The binder covers a surface of a MIP18 family-like domain-containing protein where a proline-containing loop lies beside a largely hydrophobic helix near the C-terminus, with charged side chains along the rim. The binder is a nanobody, which reaches this surface with its three CDR loops and part of its framework. All structures here are computed, and every verdict on binding comes from a prediction of the interface, not a measurement.

Target sequence: MDDSQPSSAERAQDSSTSQPAEVQVGSRTITVETELEVRLWEALKQCYDPEIPVNIVDLGLVYNLNLDEVIPGEANVFVTMTLTAPGCGMGPMIAADVRRRVQQVRGVQNVKVDLVFEPSWNPAMMSEAAKLMLNFG

Starting nanobody: EVQLVESGGGLVQPGRSLTLSCAASGFTISGSLVGWYRQAPGKQRELVAAIFAAVAQYADSVKGRFTISRDNAKNSIYLQMNSLRPEDTALYYCAAFDSDKDLVYWGQGTQVTVSS

This is the structural model for those sequences.
């Protein structure tokens, strides 16, 4: 009889856009349920810190992305994020760039970006490969 | 398949300049963190320079002498090395960060030797 082992291929089978996907958000891996969420995280990866050459998602600056679906495929979007240093004068500009990029995603109705300073950001929140490339760890 | 191919290394005298190039295929470098690293014999690999969008970071030992740049149309990154010193002798690697996979792709390296 064959000796086939049960496969632990769940990660390999999550490539479909209609299935749950995993997204790396800084040091965390999260599961997203919708194609809109995937596109939102991709858009957020286009925003970057003016002092550290890493996008805000891989830096771990995005604490939360919440969607309030109005109808299937359309949602109000709420982004909670921080900065690498409190009192950085670039905060409003970074938040405005985030709002603009999220607004451009198909299916987004309204966008709110909240800058918060608790919990404080630290380098451990960065993705592992980004930390390695920039000597943060 | 992702490939990063470095070129431009060689033997040069102290005080001279070199330009390293890295051509990427199978991976688009625009929108990605890319950088140059070096490893001298018996030493750890160290960051030389990294760039993402318009933001660059340099090791203190090369600041003011080296400049990282990229050409998105050629899918390539460059390292301009001026005022070379014997301590810059190393194998130089380019690297690119794949944010979606949390992985770093590495080239095979190009040797730079600075000596009389």
């Amino acid at each position: 009889m064959d000796d086939s082992q049960p496969s632990s291929a769940e990660r390999a089978q999550d490539s479909s856009t209609s299935q749950p996907a995993e997204v790396q958000v800084g040091s965390r891996t999260i599961t997203v349920e919708t194609e809109l969420e995937v596109r939102l995280w991709e858009a957020l990866k286009q925003c970057y810190d003016p002092e550290i050459p890493v996008n805000i998602v891989d830096l771990g600056l995005v604490y939360n992305l919440n969607l309030d679906e109005v109808i299937p495929g359309e949602a109000n979007v709420f982004v909670t994020m921080t900065l690498t240093a409190p009192g950085c004068g670039m905060g409003p500009m970074i938040a405005a760039d985030v709002r603009r990029r999220v607004q451009q995603v198909r299916g987004v109705q309204n966008v709110k970006v909240d800058l918060v300073f608790e919990p404080s950001w630290n380098p451990a929140m960065m993705s592992e490969a980004a930390k390695l490339m920039l000597n943060f760890g | 398949e992702v490939q990063l191919v470095e070129s431009g290394g060689g033997l040069v005298q102290p005080g001279r300049s070199l330009t390293l190039s890295c051509a990427a295929s199978g991976f688009t470098i625009s929108g990605s963190l890319v950088g140059w690293y070096r490893q001298a014999p018996g030493k750890q690999r160290e960051l030389v320079a990294a760039i993402f969008a318009a933001v660059a970071q340099y090791a203190d030992s090369v600041k003011g002498r080296f400049t990282i740049s990229r050409d998105n149309a050629k899918n390539s990154i460059y390292l301009q090395m001026n005022s070379l010193r014997p301590e810059d002798t190393a194998l130089y690697y380019c690297a690119a960060f794949d944010s979606d996979k949390d992985l770093v792709y590495w080239g095979q390296g190009t040797q730079v030797t600075v000596s009389s």

At the outset, the binder's CDR2 lies against the target loop from Tyr48 to Asn55. CDR1 sits between that loop and the target helix bearing Met133, while CDR3 reaches from the helix to target Lys45 and Asp58.

What happens when the binder takes Ala53Met + Phe97Thr? The modelled interaction gets stronger, and this candidate becomes the running best. In CDR2, the longer methionine keeps alanine's contact with target Tyr48 and also reaches Gln46. In CDR3, threonine stays against target Ala129 and Met133 but gives up the ring's contacts with Asp58 and Ala130. The added reach may help, though the two substitutions cannot be credited separately.

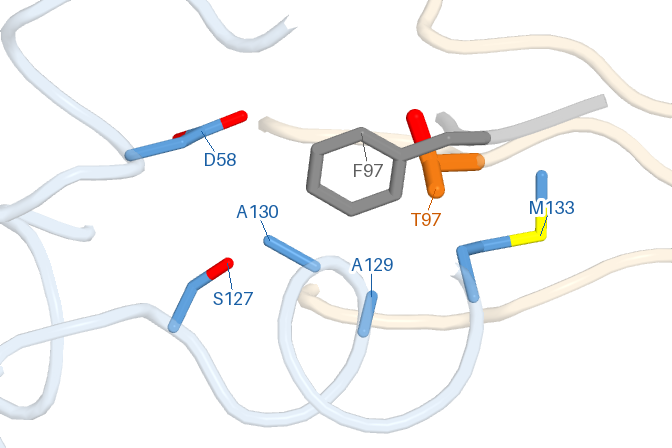
Phe97Thr is shown with the old side chain in gray, the new one in orange, and target residues including Asp58, Ala129 and Met133 in blue. Only one of the repeated predictions is pictured each time, with dashes for its possible hydrogen bonds; only those that persist from model to model count as bonds in the text.

How does Phe52Leu + Gln57His fare? The modelled interaction becomes much weaker. In the running best, the ring of CDR2's Phe52 rests on target Tyr48, Pro53, Val54 and Asn55, and binder Gln57 touches the same proline. The candidate cannot be placed reliably on the target, so it is only an inference that leucine covers this loop less well.

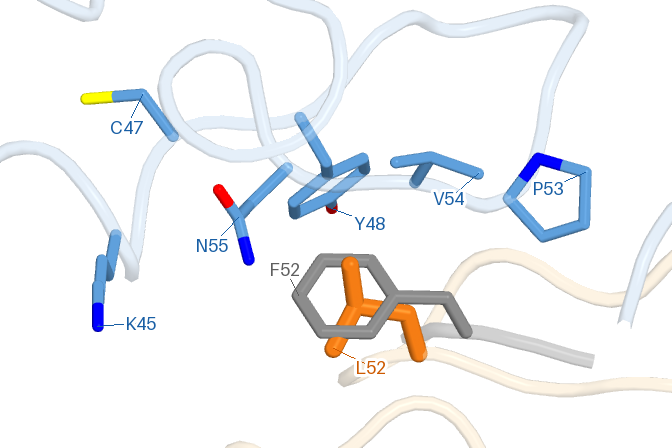
Phe52Leu is shown beside target Tyr48, Pro53, Val54 and Asn55.

What about Phe52His + Met53Trp? This pair greatly weakens the modelled interaction and leaves no dependable structure of the complex. Histidine offers a smaller, more polar ring where phenylalanine covers the target loop, and tryptophan adds bulk where methionine meets target Gln46 and Tyr48. Either could spoil the fit.

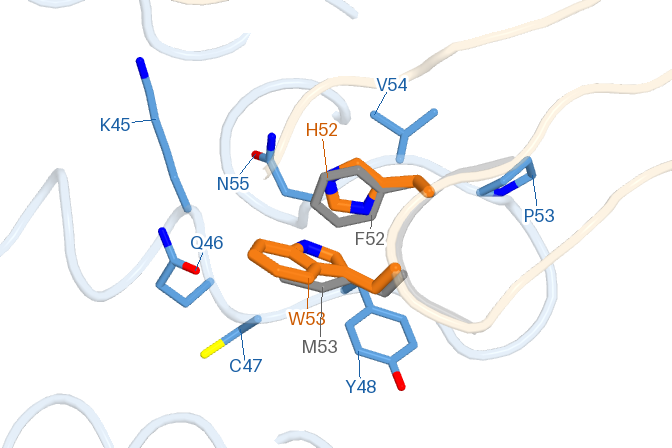
Phe52His + Met53Trp appears with target residues including Gln46, Tyr48 and Pro53.

Where does Val55Gly + Asp102Asn lead? To a much weaker modelled interaction, with the binder's placement uncertain. Valine in CDR2 lies along target Tyr48 and Pro50 through Pro53, and glycine has no side chain to take its place. Asp102 in CDR3 hydrogen-bonds to the backbone of target Glu128 and Ala129 at the start of a helix, a site that generally suits a negative charge. Either loss might matter.

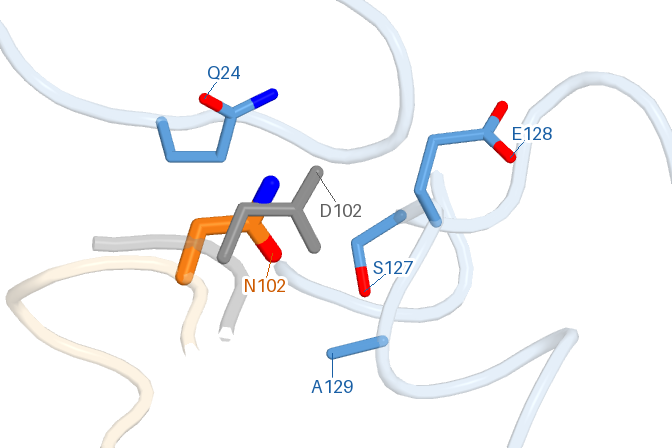
Asp102Asn, laid onto the earlier design's pose, is shown near target Gln24, Ser127, Glu128 and Ala129.

What does Val34Thr + Ile51Thr do? The modelled interaction stays about the same, and the pair is not kept. Binder position 34 in CDR1 only grazes target Met133, and position 51 in CDR2 only grazes target Pro53, both before and after. These side chains probably contribute little to the interface directly.

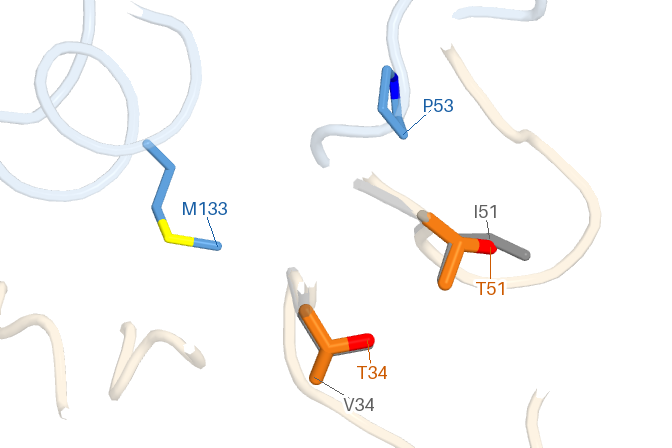
Val34Thr + Ile51Thr is shown with target Pro53 and Met133.

And Gln57Lys + Thr97Leu? The modelled interaction strengthens, and both substitutions join the running best. Lysine rests on target Pro53 as glutamine does. Leucine keeps the contacts with target Ala129 and Met133 and adds Ala130, while binder Leu33 in CDR1 now also meets target Val54. Closer nonpolar packing is a plausible contributor, but the gain belongs to the pair.

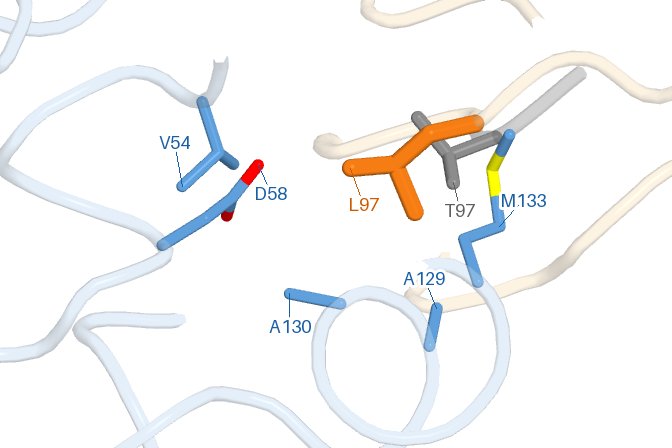
Thr97Leu is shown among target residues including Ala129, Ala130 and Met133.

What follows from Asp100Leu + Asp102Thr in CDR3? The modelled interaction gets weaker. Asp100 forms a salt bridge with target Lys45, although it also sits near the like charge of target Glu42; leucine hardly reaches either. Threonine at 102 still touches target Gln24 but lacks aspartate's hydrogen bonds to the helix backbone. The lost polar contacts are a likely cause.

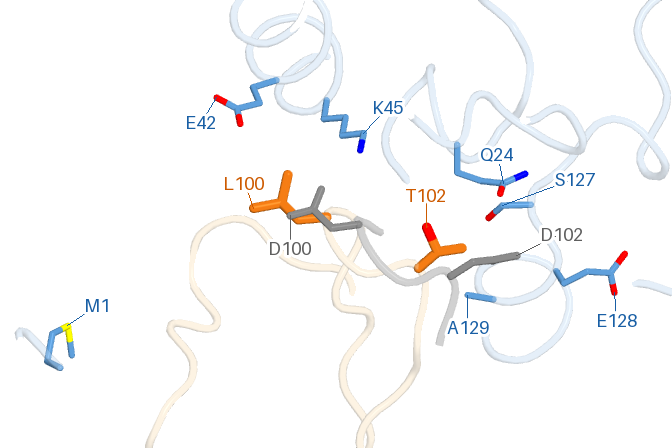
Asp100Leu + Asp102Thr appears with target residues including Gln24, Glu42, Lys45, Glu128 and Ala129.

How does the binder respond to Val55Gly + Lys101Glu? Its modelled interaction is far weaker, and it shifts on the target. Glycine holds none of valine's contacts with the target loop. Lys101 in CDR3 has no lasting partner, and glutamate there merely brushes target Arg11. Since both candidates with Gly55 fall sharply, suspicion rests on losing the valine.

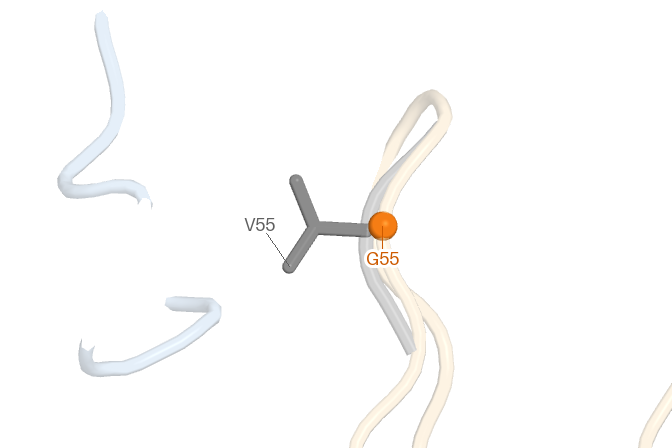
Val55Gly is shown with the old binder laid onto the new pose and no target residue near enough to draw.

What should we expect of Leu33Tyr + Ala96Tyr? The modelled interaction weakens sharply. Leu33 spans target Pro53, Val54, Met133 and Leu134. Tyrosine there makes new hydrogen bonds to target Asn55 and Asp58, but the binder moves, and its framework Tyr37 loses its hold on target Met133, bonding to the backbone of Leu132 instead. Binder position 96 goes from a faint contact to no consistent one. The added bulk may displace the binder, a cost that new hydrogen bonds need not repay.

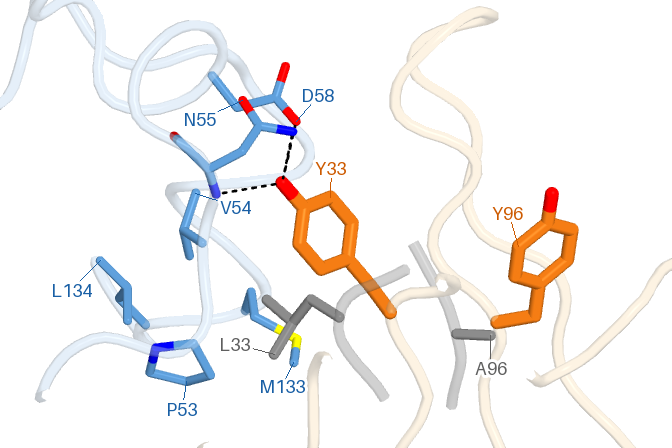
Leu33Tyr + Ala96Tyr is shown with target residues including Val54, Asn55, Asp58 and Met133.

What comes of Met53Val + Ser99Met? A far weaker modelled interaction, without a trustworthy binding geometry. The small Ser99 in CDR3 touches target Lys45 and hydrogen-bonds to Asn55 and Asp58, a role for which methionine has no hydroxyl. Valine at 53 is shorter and more branched than the methionine lying on target Tyr48, so it may share the blame.

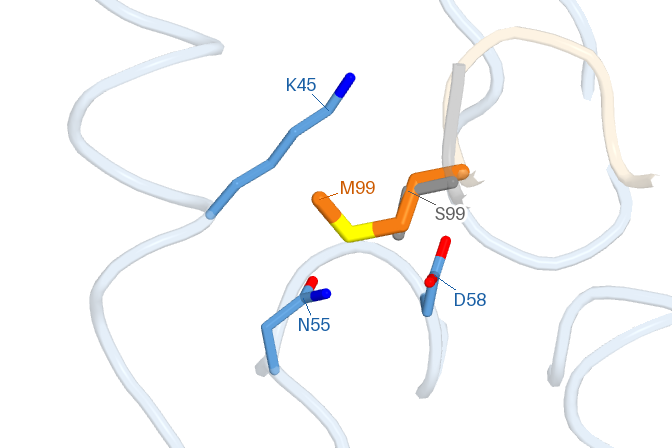
Ser99Met is shown next to target Lys45, Asn55 and Asp58.

How about Phe52Ser + Lys101Asn? Here the modelled interaction is much weaker. Serine still touches target Tyr48 and Pro53 but no longer Val54 or Asn55, and binder Val55 comes away from target Tyr48 and Pro50. Position 101 has no stable contact in either form, which points to the missing aromatic ring as the likelier cause.

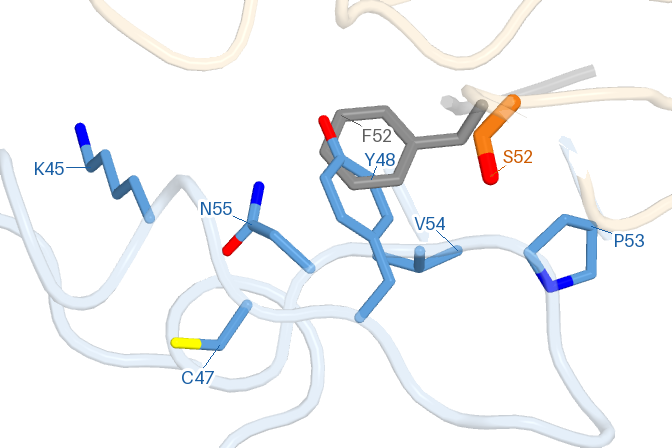
Phe52Ser appears against target Tyr48, Pro53, Val54 and Asn55.

What is the effect of Ala54Phe + Asp102Asn? The modelled interaction is essentially unchanged, so the running best stands. Binder position 54 only skims target Tyr48, even as phenylalanine. Asparagine at 102 keeps the hydrogen bond to the backbone of target Ala129, loses that to Glu128 and gains one to Gln24. The charge at 102 thus seems dispensable, which further implicates glycine in Val55Gly + Asp102Asn.

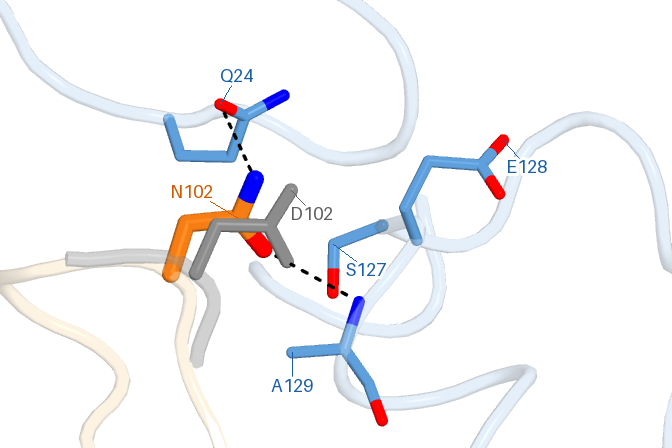
Asp102Asn is shown with target Gln24, Ser127, Glu128 and Ala129.

Where does Lys57Met + Leu103Lys leave us? With a modelled interaction of about equal strength, and neither substitution is adopted. Methionine lies on target Pro53 just as lysine does, suggesting that this contact needs no positive charge. Position 103 in CDR3 stays at the fringe, scarcely meeting target Ala129.

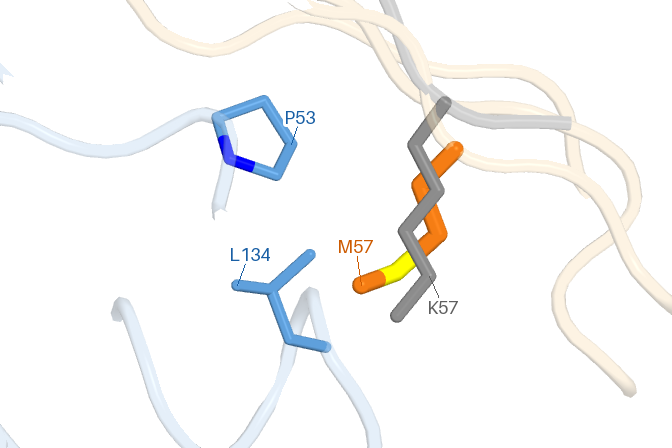
Lys57Met is shown beside target Pro53 and Leu134.

What happens with Leu97Asn + Asp100Pro? The modelled interaction gets stronger, making this the running best. Asparagine retains only glancing contact with the helix that leucine rests against, and proline gives up the salt bridge to target Lys45, although binder Ser99 now hydrogen-bonds to that lysine. The contacts do not readily explain the gain. Proline might stiffen CDR3, or removing the negative charge near target Glu42 might help.

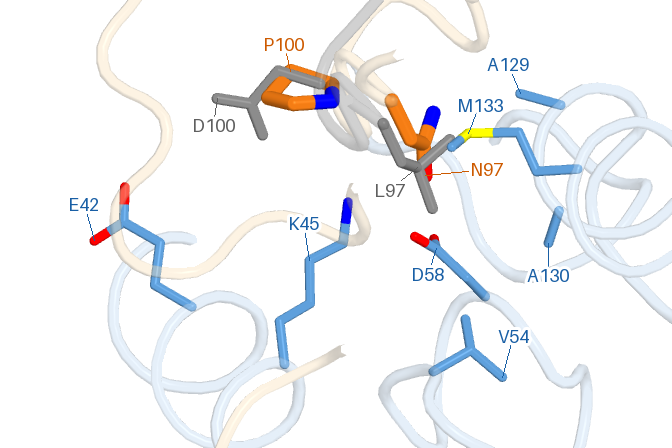
Leu97Asn + Asp100Pro appears with target residues including Glu42, Lys45, Asp58, Ala129 and Met133.

What if Met53Ala + Lys57Gln restores the starting CDR2? The modelled interaction turns far weaker, and no reliable arrangement emerges. The running best has methionine on target Gln46 and Tyr48 and lysine on target Pro53. At least one of them appears important in this setting, even though the starting nanobody is modelled in place without either.

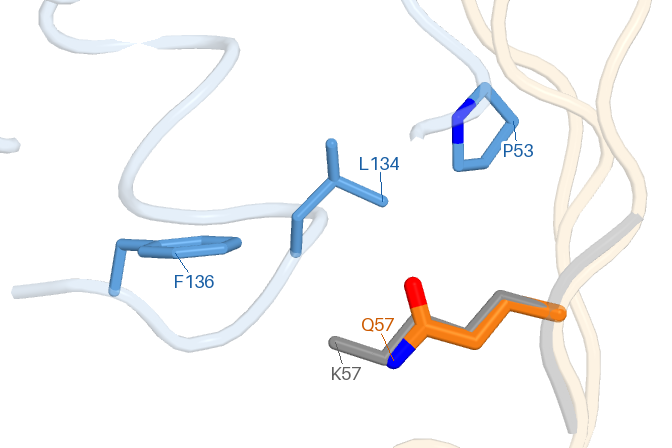
Lys57Gln, laid onto the earlier design's pose, is shown near target Pro53, Leu134 and Phe136.

How does Lys57Phe + Asn97His turn out? It makes the modelled interaction much weaker. Phenylalanine still meets target Pro53, and histidine presses on target Asp58, Ala129, Ala130 and Met133, where asparagine makes little contact. Meanwhile binder Leu33 loses target Val54, and binder Val55 loses target Ile52. One or both rings may disturb the neighbouring packing, though these changes hardly explain so large a drop.

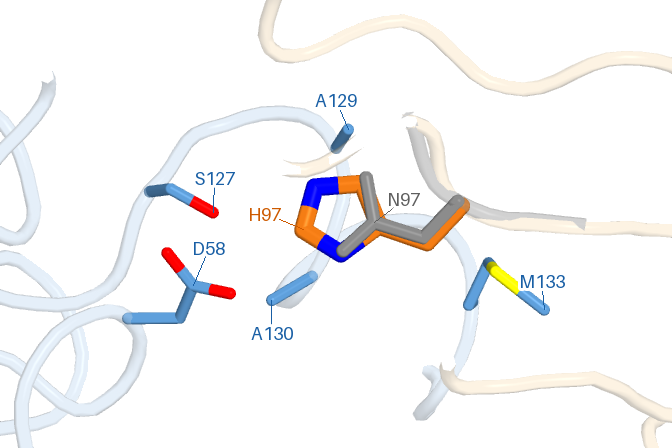
Asn97His is shown among target residues including Asp58, Ala129, Ala130 and Met133.

And what of Leu33Ile + Ser99Pro? The modelled interaction weakens greatly. Isoleucine keeps target Val54 and Met133 and picks up Ala130, but loses Pro53 and Leu134. Proline cannot make serine's hydrogen bonds to target Lys45 and Asp58. Both the altered branching and the missing hydroxyl are plausible causes.

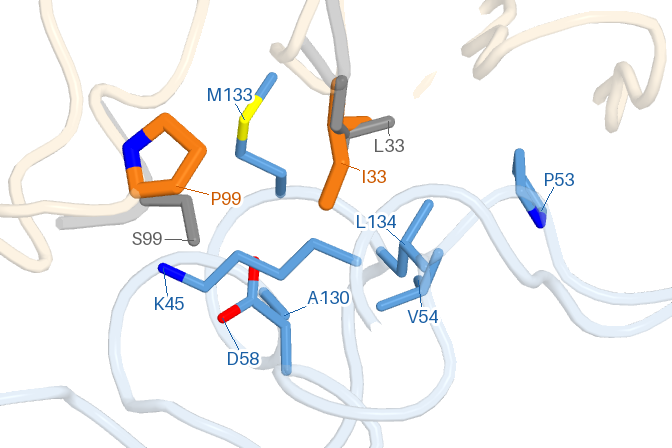
Leu33Ile + Ser99Pro appears with target residues including Lys45, Pro53, Asp58, Met133 and Leu134.

The best design overall carries Ala53Met + Gln57Lys + Phe97Asn + Asp100Pro relative to the start. Its modelled interaction is far stronger than the starting nanobody's, and its interface is predicted with confidence.

Its sequence: EVQLVESGGGLVQPGRSLTLSCAASGFTISGSLVGWYRQAPGKQRELVAAIFMAVAKYADSVKGRFTISRDNAKNSIYLQMNSLRPEDTALYYCAANDSPKDLVYWGQGTQVTVSS

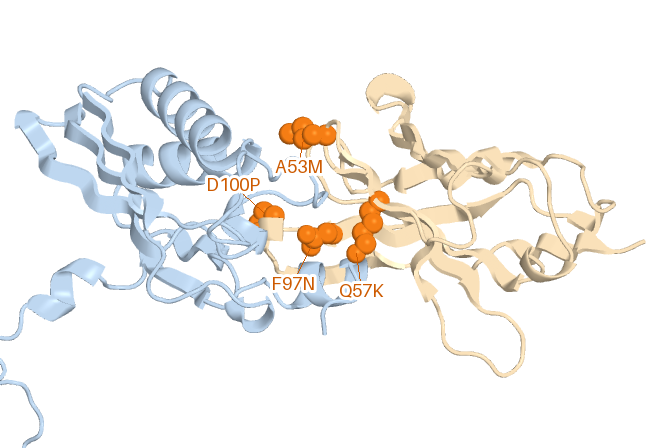
The whole final complex is shown with the target in pale blue, the binder in pale orange, and side chains that differ from the start as orange spheres.

So what does this target want from a binder? Against the target loop from Tyr48 to Asn55, the predictions favor a hydrophobic CDR2 face made of aromatic Phe52, flexible Met53 and compact Val55, with a long unbranched side chain such as lysine or methionine at 57. They favor binder Leu33 between that loop and the helix, with binder Tyr37 and Val104, neither of them varied, against target Met133.

At the polar rim, they favor a small hydrogen-bonding serine at binder position 99, facing target Lys45 and Asp58, and aspartate or asparagine at 102 to engage the helix backbone. Binder position 97 accepts several side chains and need not pack tightly, and the salt bridge from 100 can go when Pro100 comes with Asn97.

Because the substitutions come in pairs, the warnings about single positions remain inferences. The predictions argue against replacing Phe52, cutting Val55 to glycine, enlarging or reshaping Leu33, removing the hydroxyl of Ser99, putting a ring at 57, or returning 53 and 57 together to their starting residues.